# Side-chain substitutions in a minibinder for ribosomal RNA small subunit methyltransferase E

## The sequences and the site

The target is ribosomal RNA small subunit methyltransferase E from Alphaproteobacteria.

Target sequence: MKLDYQFKTRVYNESFLDCNEEISLSVKQSHKLINVLRMKENDDIIIFNNISGEWGAKIKIKKSLIYAECIKKIRDVKKENGPSLIFSPLKQARSDWLIEKATECGVENLFPSLMTRTSVRTINIDRYRSNAIGAAEQTGRLSIPNIEPLRVYEEQIKICEKSNKTIIFCDELRMSPLIKEFNSNLNASDIAIVIGPEGGFDDKERDYVQTNIENLIECSLGPRIYRAETAALIALALFQ

Starting minibinder, 79 residues: MSPSEVAERAIQIILRRDAGEDRDEPRRELAELIRDDDVSPLERALLIVGLLLLDADDEEVYEEIAERFAAIAEALDES

Modelled complex:
Amino acid sequence: MKLDYQFKTRVYNESFLDCNEEISLSVKQSHKLINVLRMKENDDIIIFNNISGEWGAKIKIKKSLIYAECIKKIRDVKKENGPSLIFSPLKQARSDWLIEKATECGVENLFPSLMTRTSVRTINIDRYRSNAIGAAEQTGRLSIPNIEPLRVYEEQIKICEKSNKTIIFCDELRMSPLIKEFNSNLNASDIAIVIGPEGGFDDKERDYVQTNIENLIECSLGPRIYRAETAALIALALFQ
Amino acid sequence: MSPSEVAERAIQIILRRDAGEDRDEPRRELAELIRDDDVSPLERALLIVGLLLLDADDEEVYEEIAERFAAIAEALDES
Repeated sequence: MKLDYQFKTRVYNESFLDCNEEISLSVKQSHKLINVLRMKENDDIIIFNNISGEWGAKIKIKKSLIYAECIKKIRDVKKENGPSLIFSPLKQARSDWLIEKATECGVENLFPSLMTRTSVRTINIDRYRSNAIGAAEQTGRLSIPNIEPLRVYEEQIKICEKSNKTIIFCDELRMSPLIKEFNSNLNASDIAIVIGPEGGFDDKERDYVQTNIENLIECSLGPRIYRAETAALIALALFQ
Repeated sequence: MSPSEVAERAIQIILRRDAGEDRDEPRRELAELIRDDDVSPLERALLIVGLLLLDADDEEVYEEIAERFAAIAEALDES
């Protein structure tokens, strides 16, 4: 499965991509390609997005901006069909790590959520998106995960439930060891994984899902995990 | 590839991290294994956790991930 454009620089761009289309890159993208990566006129790059797929292109440099001429489609649009993740926002460095690695792990939808014990109660959605784009560019992923606005816990769960997702509630309480049969026959696209803040869920949050959610699976990720980003990434790996 | 072969391969790739080598090649090797349609869900989980372990620089994060890597590898060996 070796493509002519394998191992080339990959750039995400929201423009419609088609043969004979010239796509302007942002000032930031142009600076990185020209000044950091030292690319030159007519060098090959790969451009991709969630709508037009992945394309091989030649760059043109005009007044320090890159324009990419799309030559050939390499791969069609492909959704990850991965899980949804409902999670509590984290401080910047940990948030960067989580979004980057969740993207690499095939997450489809990110649901930043306000829970009772959430310590970071705002998000920078542009930064989340930038981290996800960077991860997709580095890993060959064909799509960027969908990033939902910050909402309260119950609202995010209701959105996932309306989409017929099974809710995987990962409570920090040690209910059972890591189970050998953890990987059921669930399709990743049909699940939403819920990871709490490091302070854990309160009793009302547990009661809500246990009482009101029809398709609920409660899980343990083994011995207590102190870092919420670790819990999220382990769950994504197990429910892929 | 058998479950024990997947686990052994993942362990060998991760050990190269400790040698201080460039991580690009080990990352690529894990990614290729992860995309193999013949691996089981649990084998794929092990490989993904291995990839996370390869990239973890925070000591506490590394240790938490390593515990799960070991647990998954033991489950594969026992199956």

The site combines helices and a loop. The target's helices present nonpolar side chains (W97, C105, L233, I234, A237, L238) alongside the charged K101 and E104. The loop, from L221 to R227, offers backbone hydrogen-bonding groups and positive charge.

The starting binder meets this surface mainly with helices 3 and 4. From helix 3, A45, I48, V49 and L52 cover nonpolar ground, while D55 pairs with target K101. Binder D58 and E60 form salt bridges with target R227, and E64 and R68 of helix 4 hydrogen-bond to the backbone of the target loop.

All structures here are models, and every verdict on binding is a prediction drawn from scoring them. Each mutant is made from the current lead, the best design so far, and is compared with it.

## V61->T

V61->T, in helix 4, is predicted to be severely damaging. The valine rests against target R227, whereas the threonine mutant cannot be placed on the target with confidence. Threonine has nearly the same shape but trades a methyl group for a hydroxyl, which suggests that this position needs a nonpolar surface.

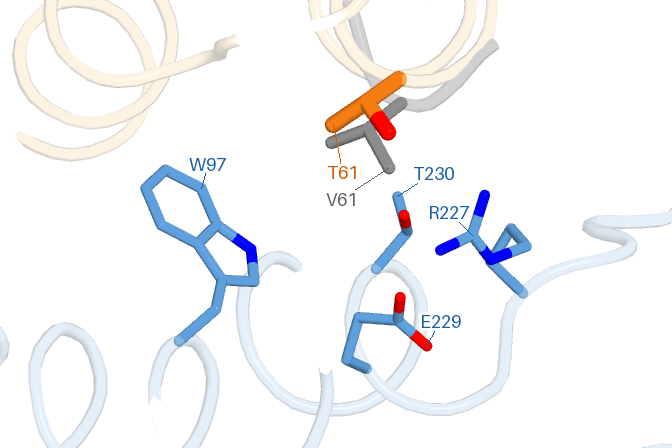
V61->T overlaid on the earlier pose near target W97, R227, E229 and T230, with the old side chain gray, the new one orange and target residues blue. Throughout, dashed lines are the polar contacts of just the one model drawn; only those that persist from model to model count as bonds in the text.

## A56->V

The modelled interface deteriorates sharply with A56->V. The alanine, in the loop between helices 3 and 4, only grazes target W97, and the mutant has no reliable pose. A larger, branched side chain may crowd the turn, although no contacts are available to confirm this.

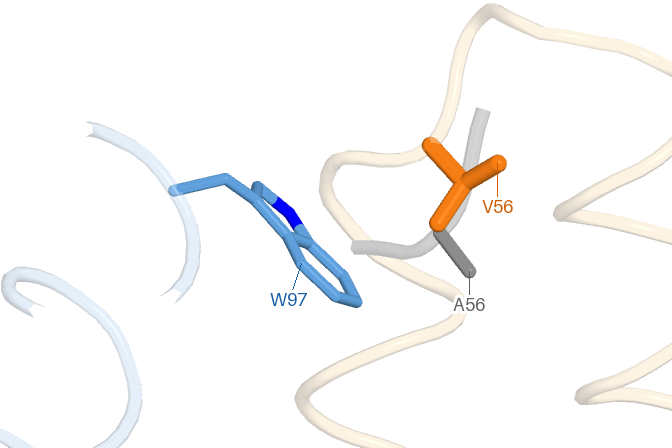
A56->V beside target W97.

## E78->H

E78->H, near the end of helix 4, is far inferior by the score. The glutamate makes no persistent contact with the target, yet the histidine mutant yields no trustworthy pose. The contacts do not explain this result.

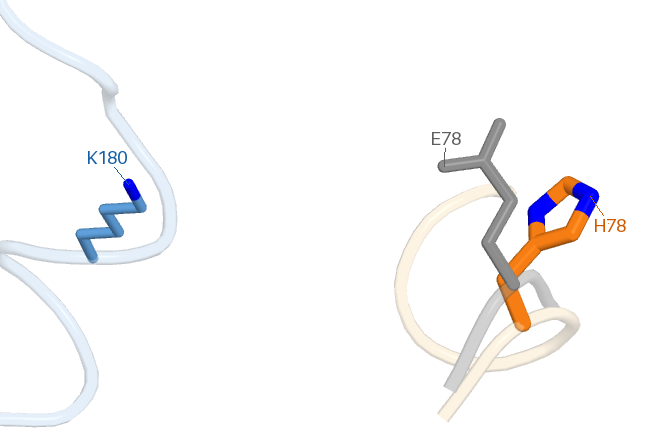
E78->H shown with target K180.

## D57->P

D57->P is predicted to be advantageous, and the mutant becomes the current lead. The aspartate, in the loop before helix 4, has no lasting target contact, but the proline lies against target W97. Its nonpolar ring suits the face of an indole, and its restricted backbone may also steady the turn.

Binder E64 gains packing with target Y226 and a hydrogen bond to the R227 backbone. Binder R27 is no longer close to the like charge of target K101, while binder I48 loses contact with target C105.

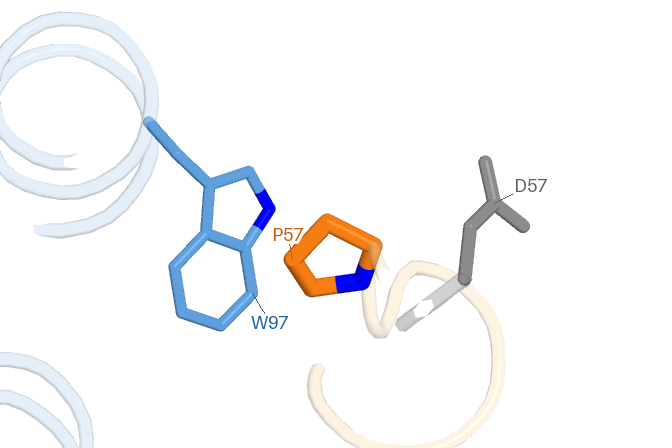
D57->P beside target W97.

## L42->I, A56->L and E64->K

Together, L42->I, A56->L and E64->K are predicted to be highly deleterious, and no dependable pose emerges. In the lead, L42 of helix 3 touches target F182, and A56 brushes target W97. Binder E64 lies along target I225, Y226 and R227, hydrogen-bonding to T230 and to the backbone of Y226 and R227.

Lysine cannot accept hydrogen bonds as glutamate does, and it would bring positive charge toward target R227. Position 56, however, is also enlarged again, so the loss cannot be assigned to one substitution.

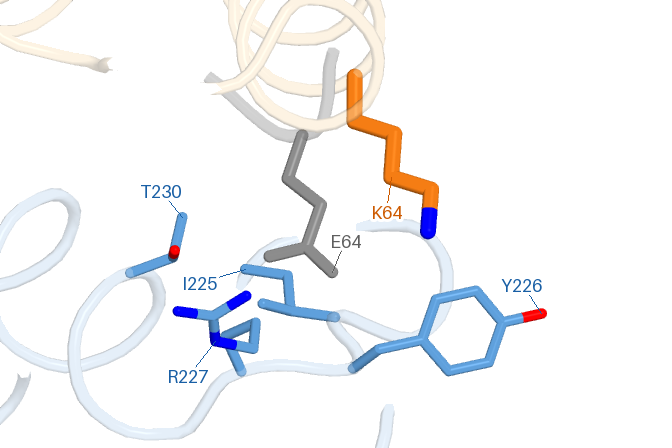
E64->K overlaid on the earlier pose, with target I225, Y226, R227 and T230.

## A45->E

A45->E, in helix 3, is predicted to be very harmful. Like the alanine, the glutamate contacts target L238, but the binder shifts. Binder V49 leaves target I234, and binder E64 loses both its packing with target I225 and its hydrogen bond to the Y226 backbone. New contacts from binder R27 and A31 to target T139 evidently do not compensate. A long, charged side chain seems ill suited to this nonpolar spot.

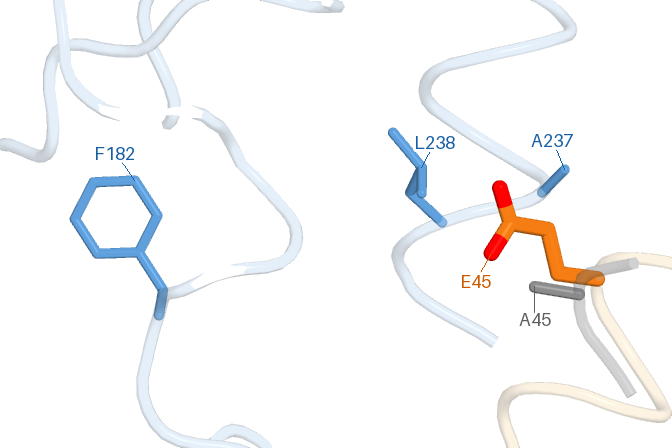
A45->E among target F182, A237 and L238.

## A45->I

With A45->I, the modelled interface deteriorates greatly. Isoleucine keeps the contact with target L238, yet the pose moves again. Binder V49 and E64 come away from target I234 and I225, respectively, and binder R68 loses its hydrogen bond to the backbone of target P223. Since a nonpolar replacement also displaces the binder, bulk is probably a problem here regardless of charge.

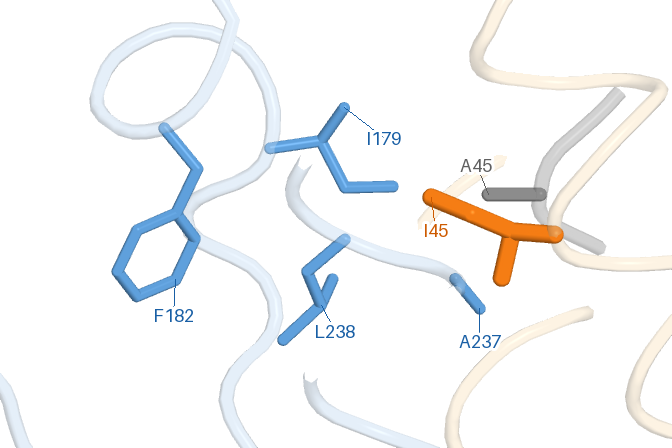
A45->I among target I179, F182, A237 and L238.

## A45->G

A45->G is also much inferior by the score. Glycine gives up the packing against target L238 and only skims A237, while binder E64 loses its contact with target I225 and its bond to the Y226 backbone. Removing the methyl group may leave a gap and loosen the helix. The three substitutions together point to a close fit for alanine.

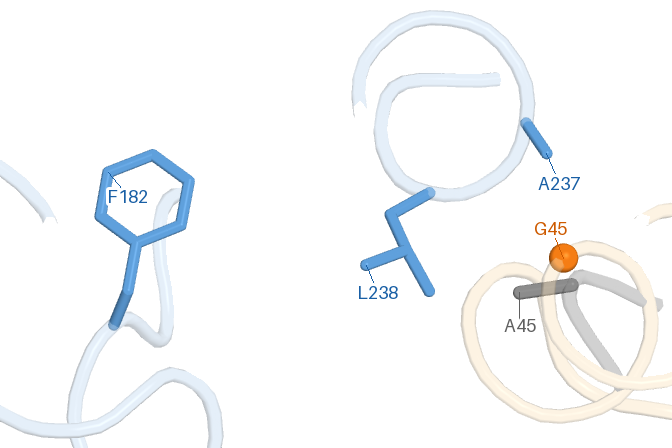
A45->G among target F182, A237 and L238.

## V49->Y

V49->Y, one turn further along helix 3, is predicted to be strongly damaging. Valine sits against target I234, whereas tyrosine meets A237 in a displaced pose. Binder D37 and R44 find new partners in target K78 and Q240, but binder A45 leaves target L238, and binder E60 and V61 lose their salt bridge and packing with target R227. The aromatic ring is probably too large for the original arrangement.

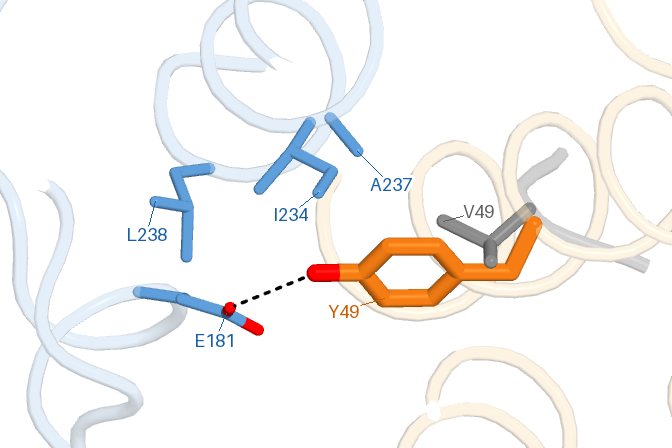
V49->Y with target E181, I234, A237 and L238.

## L42->I, E60->I and R68->Y

The combination of L42->I, E60->I and R68->Y is predicted to be very harmful. The pose shifts, and position 42 exchanges its packing against target F182 for glancing contact with I179 and K180. Isoleucine at 60 cannot replace the salt bridge to target R227, and binder V61 loses that residue too.

Tyrosine at 68 retains the arginine's contacts with target I225, I234 and the L221 backbone, and adds T230, but loses P223. The missing salt bridge is a plausible cost, though none of these substitutions is tested alone.

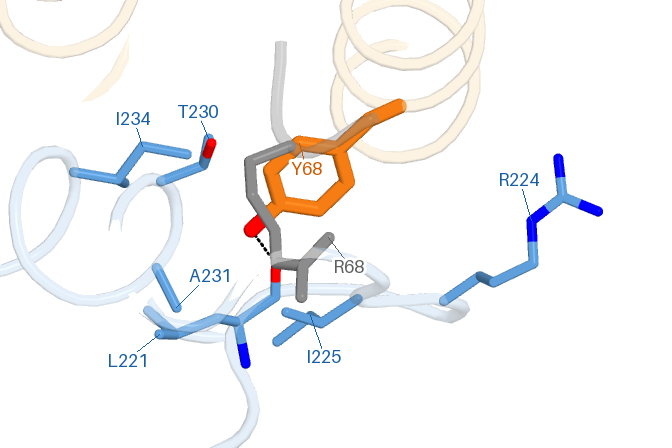
R68->Y with the old binder overlaid on the new pose, near target L221, I225, T230 and I234.

## L51->K, I65->L and A71->E

L51->K, I65->L and A71->E are jointly predicted to be beneficial, and all three pass into the current lead. In helix 3, a leucine with no stable target contact becomes a lysine that forms a salt bridge with target E104. In helix 4, L65 settles against target T230 and I234, which isoleucine only brushes. Binder E71 lightly touches target I179, where alanine has no steady partner.

Binder E67 also gains a salt bridge with target R224, and binder E64 and I72 gain packing with target T230 and I179, respectively. Binder V49 loses target I234. Better charge pairing and closer packing may both contribute, but their shares cannot be separated.

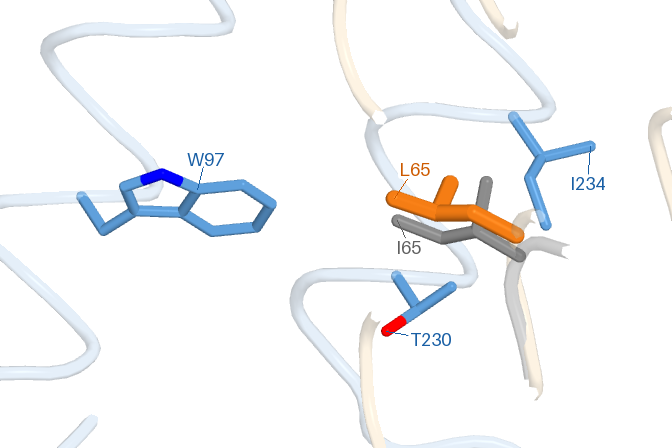
I65->L with target W97, T230 and I234.

## P57->F

P57->F is inferior by the score, so proline stays. Phenylalanine keeps the contact with target W97 and reaches A93 as well, so the contacts alone do not explain the decline. Proline's advantage over both aspartate and phenylalanine may lie partly in how it constrains the loop.

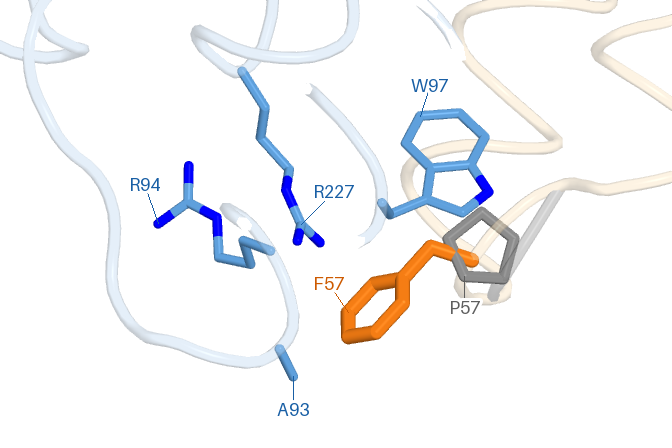
P57->F with target A93, R94, W97 and R227.

## E67->D

E67->D, in helix 4, is predicted to be neutral, and the lead is unchanged. The shorter aspartate preserves the salt bridge with target R224 but not the packing against it, and binder I72 loses target I179. Charge appears to matter more than reach at this position.

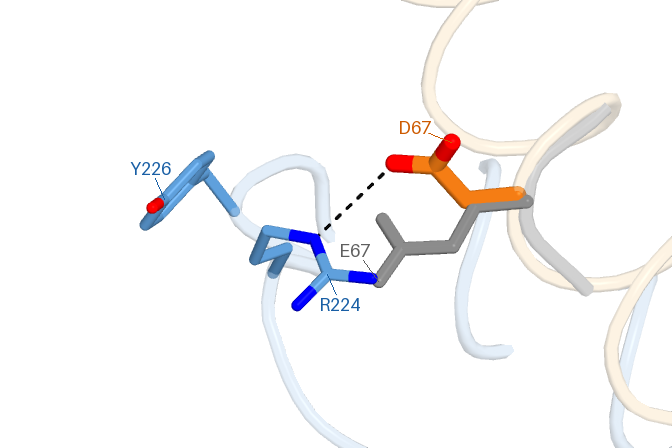
E67->D beside target R224 and Y226.

## D58->R

The modelled interface deteriorates with D58->R. The aspartate, in the loop before helix 4, pairs with target R227. Arginine finds a salt bridge with target E229 instead, but places its positive charge near R94 and R227, and binder E60 stops packing against R227. Repulsion from the two target arginines probably outweighs the new pairing.

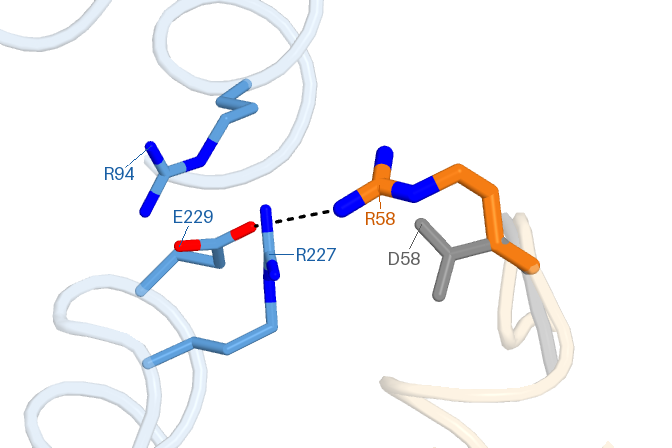
D58->R among target R94, R227 and E229.

## R68->A

R68->A is predicted to be helpful and is carried into the current lead. By this stage the arginine, in helix 4, hydrogen-bonds to target Y226 and lies against Y226 and I234. Alanine keeps only the I234 contact, so no added contact accounts for the gain. A small, helix-favoring residue may seat more easily here than a long, charged one that is costly to bury.

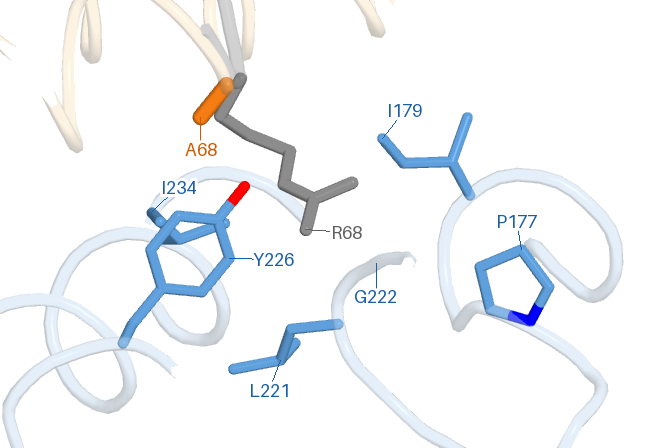
R68->A with target L221, G222, Y226 and I234.

## V61->I, E63->D and E67->D

V61->I, E63->D and E67->D, all in helix 4, are predicted to be tolerated, with no clear gain, and are not kept. Valine at 61 now rests against target W97, and isoleucine extends this contact to R227 and E229. D63 grazes target R224, where glutamate has no consistent partner. D67 retains both packing and the salt bridge with R224, which binder E64 now touches too. The set conserves charge and nonpolar character, which may explain the small effect.

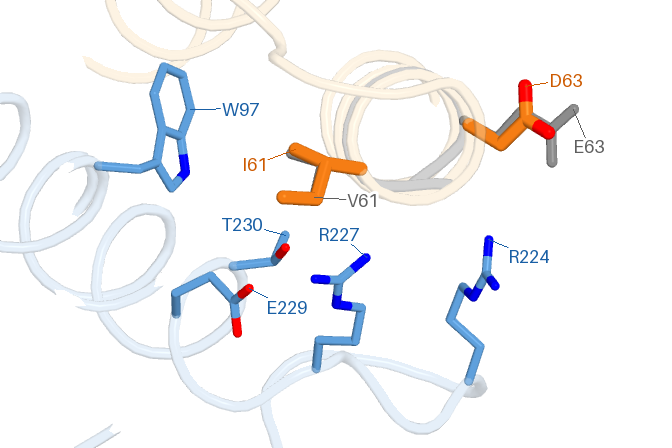
V61->I and E63->D with target W97, R224, R227, E229 and T230.

## The resulting design

The best design overall carries L51->K, D57->P, I65->L, R68->A and A71->E. It is far superior to the starting binder by the score, and its interface is modelled with confidence.

Final sequence: MSPSEVAERAIQIILRRDAGEDRDEPRRELAELIRDDDVSPLERALLIVGKLLLDAPDEEVYEELAEAFAEIAEALDES

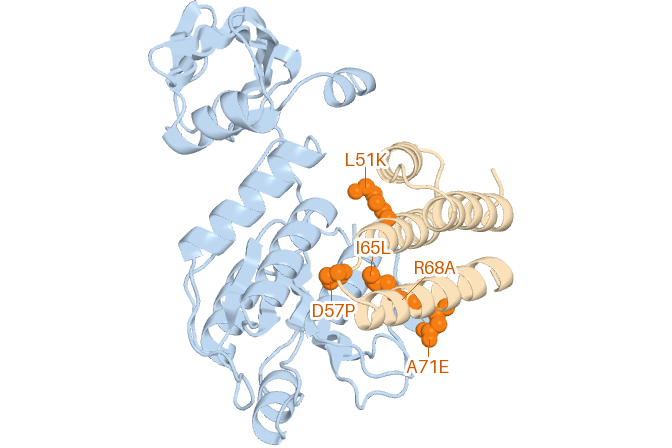
The whole final complex, with the target pale blue, the binder pale orange and side chains that differ from the start as orange spheres.

## What the target wants from a binder

The predictions favor closely fitted nonpolar side chains against the target's helices. Binder A45, I48, L52 and I72 cover target C105, L233, A237 and L238, while L65 and A68 meet target T230 and I234. Position 45 prefers alanine to larger or smaller residues, and alanine outperforms arginine at 68. Target W97 is best served by proline at 57, with valine or possibly isoleucine at 61.

Around this core, the predictions favor complementary charge. Acidic residues at binder 58 and 60 face target R227, and either acid at 67 pairs with target R224. Binder D55 and K51 match target K101 and E104, respectively, while binder E64 hydrogen-bonds to target T230 and the R227 backbone.

The models argue against added bulk at 45, 49 and 56, threonine at 61, arginine at 58 and, for unexplained reasons, histidine at 78. Across these mutants, extra contacts seem to count for less than side chains whose size and charge let both helices stay seated.